# Antibody variants against a halobacterial output domain-containing protein

The target, a halobacterial output domain-containing protein or one domain of it: MGEDTQASDGHGSDLTTIHFQRAYDWSATPPSIATVTALGTVTGIDPTELAIELETTLYDHVDPDALDGLVRDQKPEQVTVSFTFDRYRILFEGDELTVRSHDR

The starting antibody Fv, with heavy (H:) and light (L:) chains each numbered sequentially: VH: QVQLQESGPGLVKPSQTLSLTCSFSGFSLSAKGAGVGWIRQPSGKGLEWLAHIWWNDDKDYNPSLKSRLTISKDTSKNQVSLKITSVTAADTAVYFCAHYELIRLKLSYWGQGTLVTVSS VL: DIQMTQSTSSLSASVGDRVTITCRASQSINKKLNWYQQKPGKAVKLLIYYGKNLQSGVPSRFSGSGSGTDYTLTISSLQQEDFATYFCQQSYSYSPTFGQGTKLEIK

Predicted starting complex, target first:
Amino acid sequence: MGEDTQASDGHGSDLTTIHFQRAYDWSATPPSIATVTALGTVTGIDPTELAIELETTLYDHVDPDALDGLVRDQKPEQVTVSFTFDRYRILFEGDELTVRSHDR
Amino acid sequence: QVQLQESGPGLVKPSQTLSLTCSFSGFSLSAKGAGVGWIRQPSGKGLEWLAHIWWNDDKDYNPSLKSRLTISKDTSKNQVSLKITSVTAADTAVYFCAHYELIRLKLSYWGQGTLVTVSS
Amino acid sequence: DIQMTQSTSSLSASVGDRVTITCRASQSINKKLNWYQQKPGKAVKLLIYYGKNLQSGVPSRFSGSGSGTDYTLTISSLQQEDFATYFCQQSYSYSPTFGQGTKLEIK
Repeated sequence: MGEDTQASDGHGSDLTTIHFQRAYDWSATPPSIATVTALGTVTGIDPTELAIELETTLYDHVDPDALDGLVRDQKPEQVTVSFTFDRYRILFEGDELTVRSHDR
Repeated sequence: QVQLQESGPGLVKPSQTLSLTCSFSGFSLSAKGAGVGWIRQPSGKGLEWLAHIWWNDDKDYNPSLKSRLTISKDTSKNQVSLKITSVTAADTAVYFCAHYELIRLKLSYWGQGTLVTVSS
Repeated sequence: DIQMTQSTSSLSASVGDRVTITCRASQSINKKLNWYQQKPGKAVKLLIYYGKNLQSGVPSRFSGSGSGTDYTLTISSLQQEDFATYFCQQSYSYSPTFGQGTKLEIK
């Protein structure tokens, strides 16, 4: 997000905030790599330190080989993949990766 | 496909700096998630990780050796270099470089190794 | 620092035997463990990653298992080419550490 603070002045919970949204060429960037680098952008933690700082890895939530196969090798416009990572929801639709709050 | 080759001086005198180069093909350090690591093995002993460098130039060093180690990369040449300063006989070993993956944290492909002897 | 211990340094076996090699971590590593094979004069070969996943090109007689701190590599029917030294390596942190190795020798 370029800034951690949103324009919102409210104290309420932001249950569906989109933290990251970007289109990819899946032949150039594996979905598993895109997930870890997107989480690095969202958390402000270098991708090479995520496992230590969050005490969890992508492997704890999804098989990276299976994820790459589903998103990269199928007809991605016909497949939607979603899973939870820590407090985030990860969504793959077509060529797009979205990271948002996990409350729903 | 993925291949790595170490090159080094063979023989180094004590107190000098040991310089090693890993040349590789079949992957690039411009690819996100790619890394190269250095591992050594003294004769008849186990494997000791030394350092690795990632595509984004992040580096990690073995804490017991950190003050003597410098790792660097030249992405356009597909090369990674390791320097070890102030060498002693304890640095005599076979030195390997290996492809390291961020997501799977596995040393997928290794070079055949190069022997370095530190001799007074 | 995560210490990896292979308590058996050497193991004798015959072709056709079922062989089990063990590895213990100093803390729970949640199946984040790799196995490697080393033969003299050859590049080290990755066999198993993430506890049980077989690396491409590795024969199916190799398998990995375990959880928490205790892990095993099993060779279901030992072949002549399997006599080598085997190392475990934790993949829990970005700073890998290795077990001391277990040398598998002909009986």

All structures here are modelled, and every effect on binding is a prediction rather than a measurement.

## CDR-L1 and CDR-L2

Does predicted binding survive L:Asn53 to Met intact?

Result: No, it weakens, and the starting design remains the parent. L:Asn53, in CDR-L2, hydrogen-bonds to target Tyr59. Methionine lacks the amide for that bond, which may explain the loss, though its own placement is uncertain.

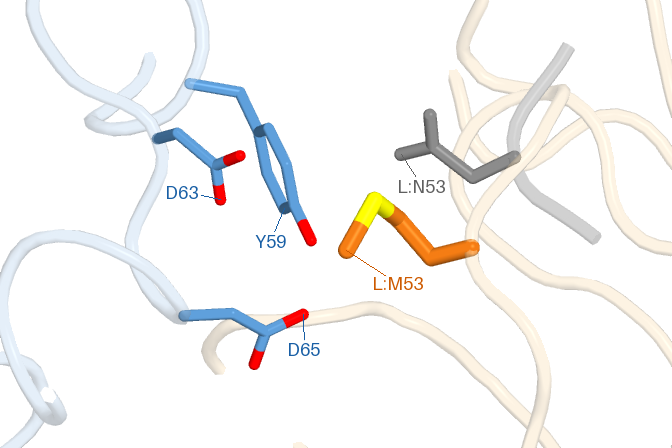
L:Asn53 to Met near target Tyr59, Asp63 and Asp65, with the old side chain gray, the new one orange and target residues blue. In every panel, a dashed line is a polar contact in that particular model; the text follows the consensus of the predictions, so the two can differ.

Is L:Lys32 to Arg expected to gain affinity?

Result: Yes, predicted affinity improves, and this variant becomes the parent. The CDR-L1 arginine keeps lysine's salt bridge to target Asp60 and hydrogen-bonds to target Thr57, where lysine only packs. Its broad guanidinium group probably serves both neighbours better. H:Trp55 also gains packing against target Thr37, and L:Tyr49 against target Asp65.

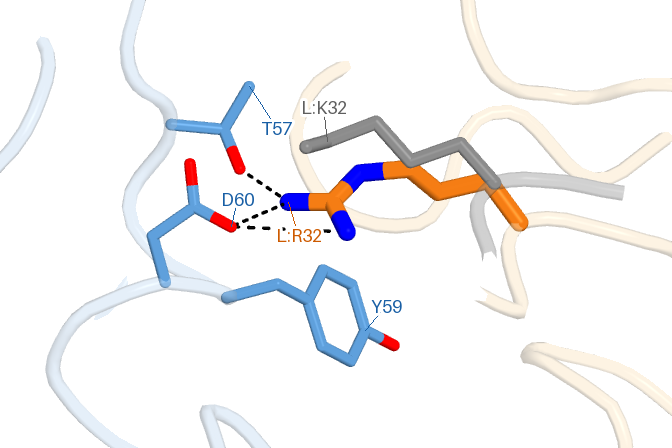
L:Lys32 to Arg beside target Thr57, Tyr59 and Asp60.

## The heavy-chain loops

Is the H:Asp58 to Lys variant predicted to improve on the parent?

Result: Yes, by a wide margin, and it is carried forward. The CDR-H2 aspartate hydrogen-bonds to target Thr48 but sits near the similarly negative target Asp46. Lysine lies against target Asp46 and Glu49, forming a salt bridge with the latter. Relief of charge repulsion is a likely source of the gain.

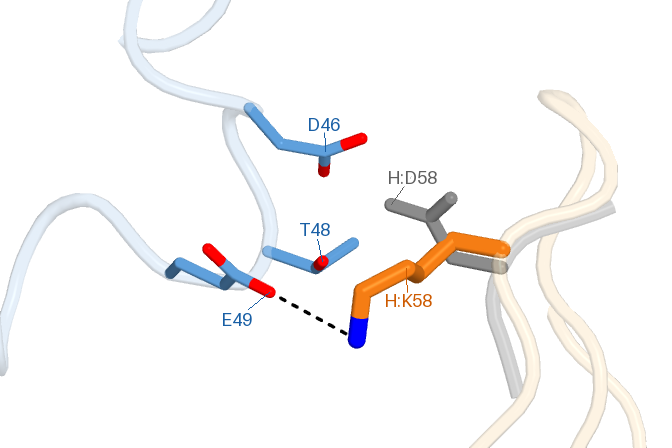
H:Asp58 to Lys beside target Asp46, Thr48 and Glu49.

Does H:Leu102 to Tyr reduce modelled affinity?

Result: Yes, it seems to fall sharply, so leucine stays. This CDR-H3 leucine rests against target Ile33, Pro47 and Thr48. Tyrosine trades target Ile33 for Val36 and adds hydrogen bonds to the backbone of target Pro47 and Thr48. The contacts alone do not explain so large a loss, but the ring may be too bulky here.

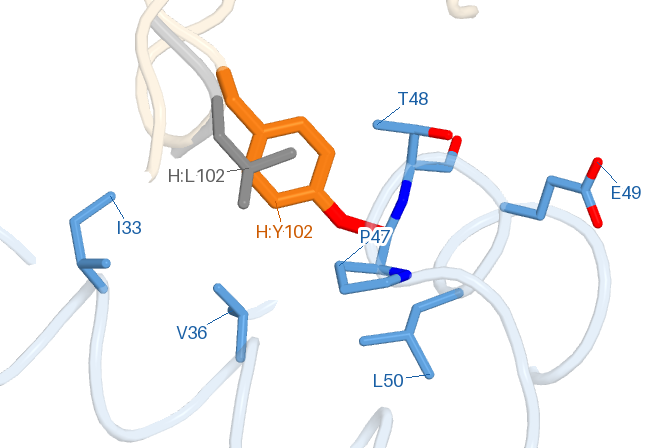
H:Leu102 to Tyr among target Ile33, Val36, Pro47 and Thr48.

Judge the H:Lys32 to Gly variant: does predicted binding drop?

Result: No, it holds steady, and the parent stands. The CDR-H1 lysine packs against target Thr37 but brings its positive charge near target Arg22. Glycine only grazes target Ile33, so lost packing and relieved repulsion may cancel. Elsewhere, the light chain gains hydrogen bonds while the heavy chain loses some packing.

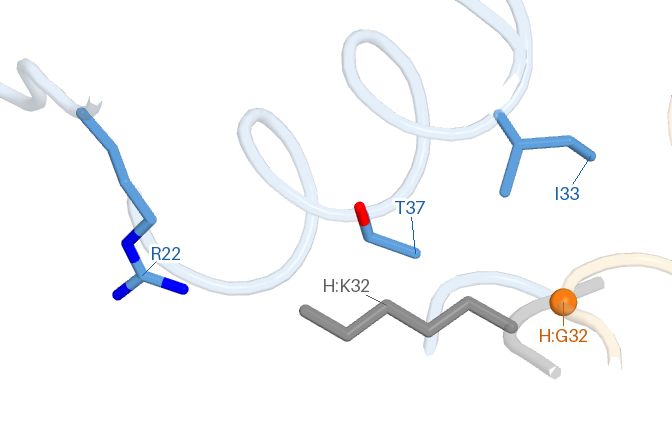
H:Lys32 to Gly near target Arg22, Ile33 and Thr37.

Does modelled binding come through H:Ile103 to Leu intact?

Result: No, it weakens, and isoleucine stays. H:Ile103, in CDR-H3, nestles among target Ser32, Ile33, Val36, Leu58 and Pro64. Leucine loses target Leu58 and Pro64, and neighbouring H:Arg104 loses its salt bridge to target Asp68. Since leucine and isoleucine are isomers, this largely hydrophobic patch appears sensitive to shape.

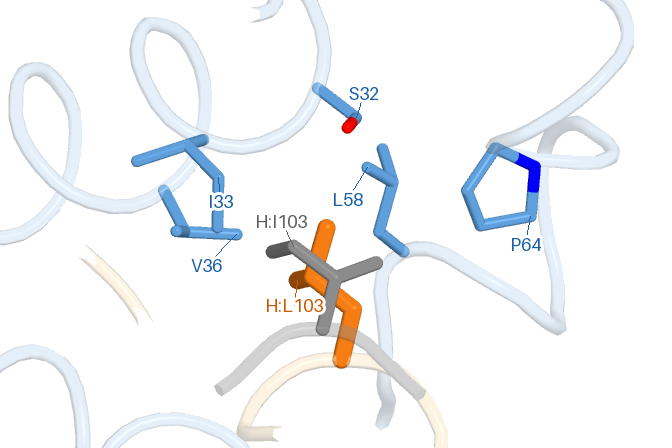
H:Ile103 to Leu among target Ser32, Ile33, Val36, Leu58 and Pro64.

## CDR-L3 and its heavy-chain neighbours

Is L:Tyr92 to Ile a predicted gain-of-affinity mutation?

Result: No, computed affinity is essentially unchanged, and the parent is kept. The CDR-L3 tyrosine only brushes target Ile52, and isoleucine makes no lasting contact, suggesting a peripheral position. L:Arg32 loses packing against target Thr57 without evident cost.

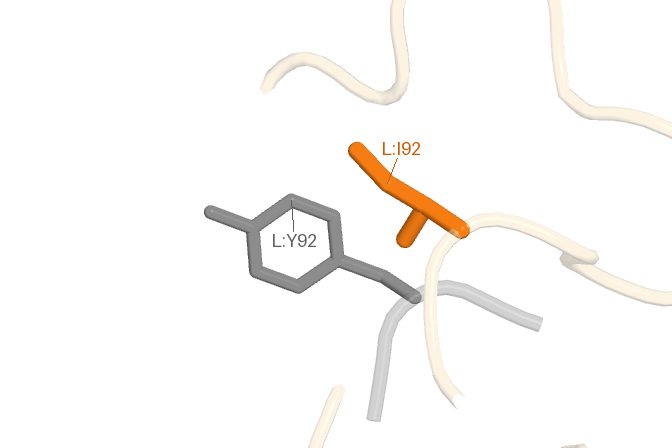
L:Tyr92 to Ile, with no target residue near enough to show.

Is the H:Arg104 to His variant expected to bind better than the parent?

Result: No, they are roughly equal, so the parent stays. The CDR-H3 arginine lies against target Tyr59 and forms salt bridges with target Asp65 and Asp68. Histidine keeps that packing and hydrogen-bonds to target Tyr59 and Asp65, while H:Ile103 loses touch with target Leu58. The salt bridges appear replaceable.

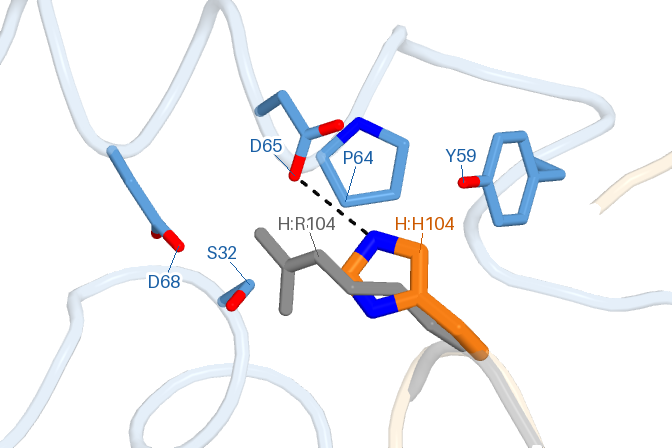
H:Arg104 to His near target Tyr59, Asp65 and Asp68.

Does H:Trp54 to Tyr lower predicted affinity?

Result: No, it seems steady, and the mutation is left behind. Either CDR-H2 ring leans on target Thr48, so the smaller one apparently suffices. Elsewhere, L:Tyr50 and L:Tyr94 gain hydrogen bonds, while L:Tyr49 loses its hydrogen bond to target Asp65 and H:Lys32 its packing against target Thr37.

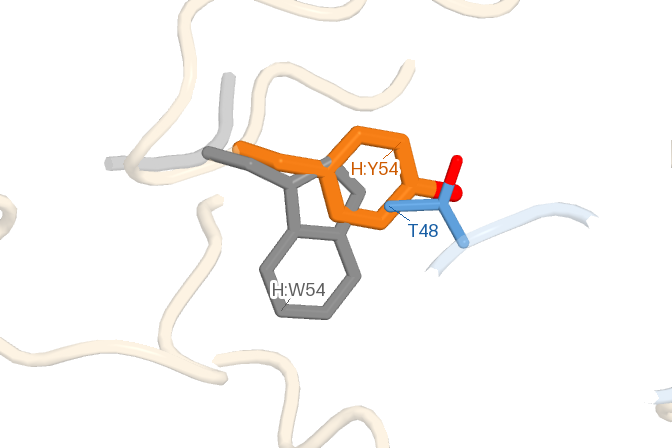
H:Trp54 to Tyr beside target Thr48.

Judge the variant combining H:Arg104 to Tyr, L:Tyr92 to Lys and L:Tyr94 to Ser: does predicted binding drop?

Result: No, it climbs, and all three mutations enter the parent. H:Tyr104 replaces arginine's salt bridges with packing across target Tyr59, Pro64 and Asp65, plus a hydrogen bond to that aspartate. L:Lys92 skims target Ile52, as tyrosine does. L:Ser94 only just reaches target Glu49 and Ile52, against which L:Tyr94 packs. L:Tyr50 also gains a hydrogen bond to target Thr57, and H:Ile103 loses contact with target Leu58. This comparison cannot assign the gain to any single mutation.

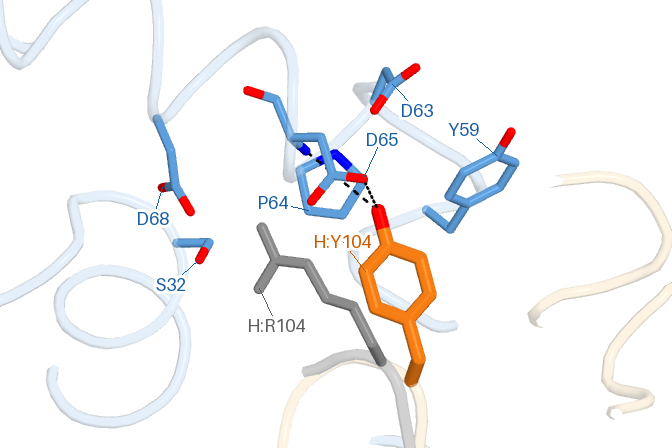
H:Arg104 to Tyr near target Tyr59, Pro64, Asp65 and Asp68.

Does computed binding survive H:Tyr104 to Met?

Result: Yes, about intact, though the parent keeps tyrosine. Methionine still touches target Tyr59 but gives up the contacts with target Pro64 and Asp65, and L:Arg32 loses packing against target Thr57. An uncharged side chain reaching target Tyr59 may be enough here.

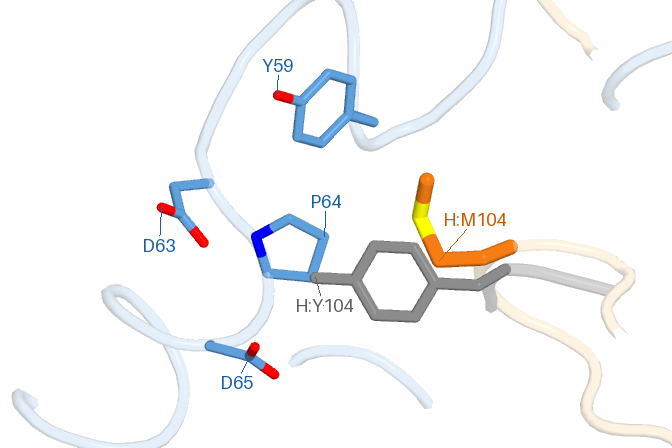
H:Tyr104 to Met near target Tyr59, Pro64 and Asp65.

## CDR-H2 at target Asp46

Is H:Asn56 to His expected to raise affinity?

Result: No, predicted affinity hardly changes, and asparagine stays. Both side chains hydrogen-bond to target Asp46, which may make them interchangeable. Histidine also packs against that aspartate. H:Lys58, L:Lys92 and L:Ser94 gain contacts, while H:Trp55 loses packing against target Thr48.

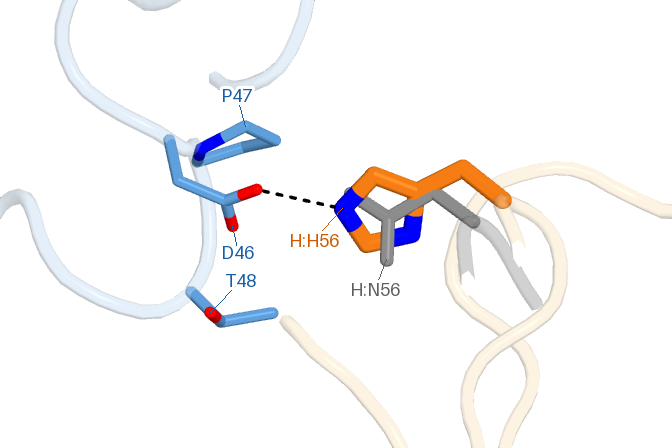
H:Asn56 to His beside target Asp46, Pro47 and Thr48.

Is the H:Lys58 to Ser variant a predicted improvement on the parent?

Result: No, it is roughly equal, so lysine remains. Serine gives up lysine's packing and its salt bridge to target Glu49, and hydrogen-bonds to target Asp46 and Thr48 instead. Because a neutral residue does as well, the earlier gain here probably owes more to removing aspartate than to adding positive charge.

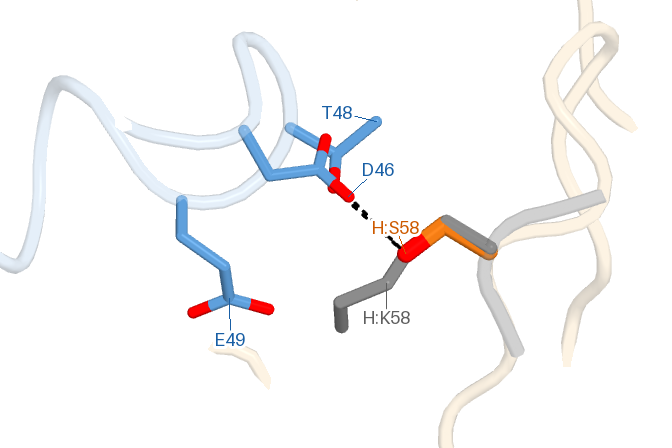
H:Lys58 to Ser beside target Asp46, Thr48 and Glu49.

## Around target Tyr59 and Pro64

Does H:Ile103 to Ser reduce computed affinity?

Result: Yes, it seems to decrease, and isoleucine is retained. Serine hydrogen-bonds to target Ser32 and still touches target Pro64, but no longer reaches target Ile33 and Val36. A small polar group apparently cannot replace well-fitted hydrophobic bulk.

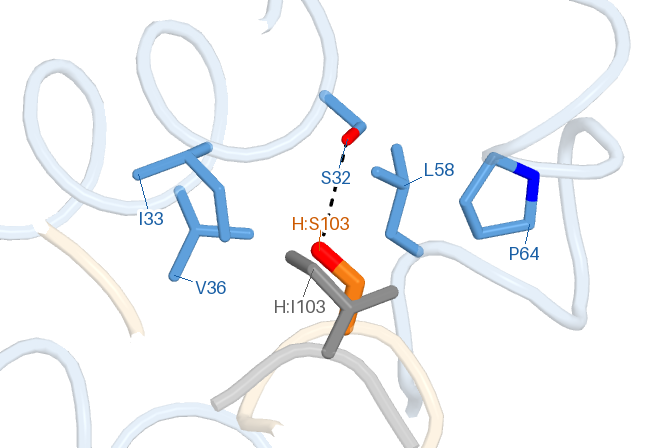
H:Ile103 to Ser among target Ser32, Ile33, Val36 and Pro64.

Judge the L:Tyr50 to Pro variant: does modelled binding drop?

Result: No, it rises, making this the new parent. Proline keeps the CDR-L2 packing against target Tyr59 but loses tyrosine's hydrogen bond to target Thr57. Meanwhile, L:Arg32 shifts its packing from target Thr57 to Tyr59. That shift, or proline's stiffening of the loop, may help, though the contacts do not settle the cause.

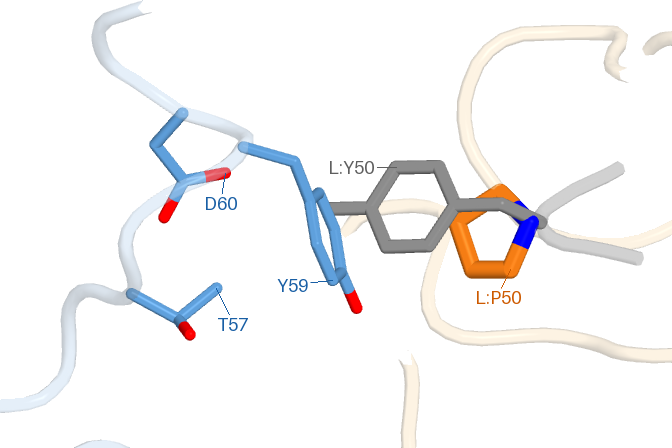
L:Tyr50 to Pro near target Thr57, Tyr59 and Asp60.

Does predicted binding survive H:Tyr104 to Arg intact?

Result: No, it weakens greatly, and tyrosine stays. Arginine forms a salt bridge with target Asp65 but forfeits the packing across target Tyr59, Pro64 and Asp65, and H:Leu102 loses contact with target Ile33. Unlike methionine, histidine or the arginine of the earlier parent, this arginine does not lie against target Tyr59. That packing therefore seems more valuable than charge pairing.

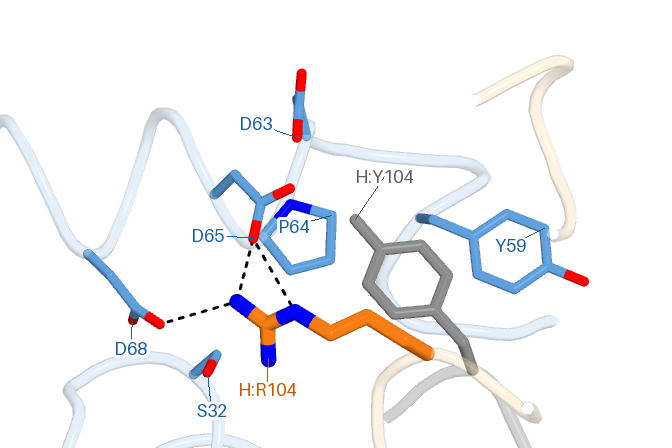
H:Tyr104 to Arg near target Tyr59, Pro64, Asp65 and Asp68.

## The whole interface

The best design carries H:Asp58 to Lys, H:Arg104 to Tyr, L:Lys32 to Arg, L:Tyr50 to Pro, L:Tyr92 to Lys and L:Tyr94 to Ser. It is predicted to bind far better than the start, with a confidently modelled interface.

Its sequence: VH: QVQLQESGPGLVKPSQTLSLTCSFSGFSLSAKGAGVGWIRQPSGKGLEWLAHIWWNDKKDYNPSLKSRLTISKDTSKNQVSLKITSVTAADTAVYFCAHYELIYLKLSYWGQGTLVTVSS VL: DIQMTQSTSSLSASVGDRVTITCRASQSINKRLNWYQQKPGKAVKLLIYPGKNLQSGVPSRFSGSGSGTDYTLTISSLQQEDFATYFCQQSKSSSPTFGQGTKLEIK

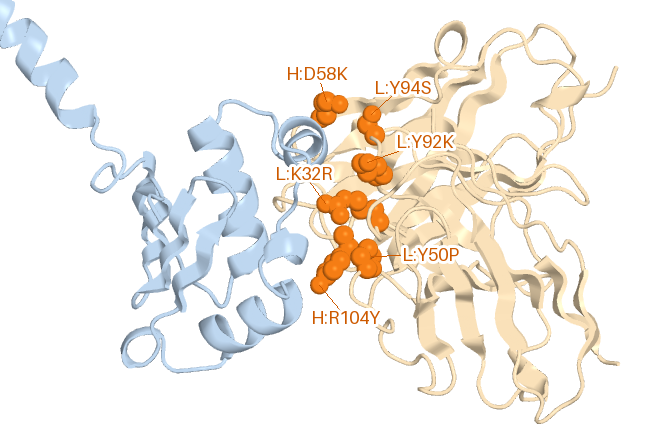
The final complex, with the target pale blue, the binder pale orange and side chains that differ from the start as orange spheres.

The predictions favor an interface carried by CDR-H3 packing: H:Leu102 and H:Ile103 against target Ile33 and Val36, and an uncharged tyrosine or methionine at H:104 against target Tyr59. On the light chain, they favor L:Arg32 paired with target Asp60, L:Pro50 against target Tyr59, and asparagine over methionine at L:53. CDR-H2 is more permissive, accepting tryptophan or tyrosine at H:54, asparagine or histidine at H:56, and lysine or serine at H:58.

They argue against negative charge at H:58, a bulky ring at H:102, a reshaped or small polar side chain at H:103, and trading the packing at H:104 for a salt bridge.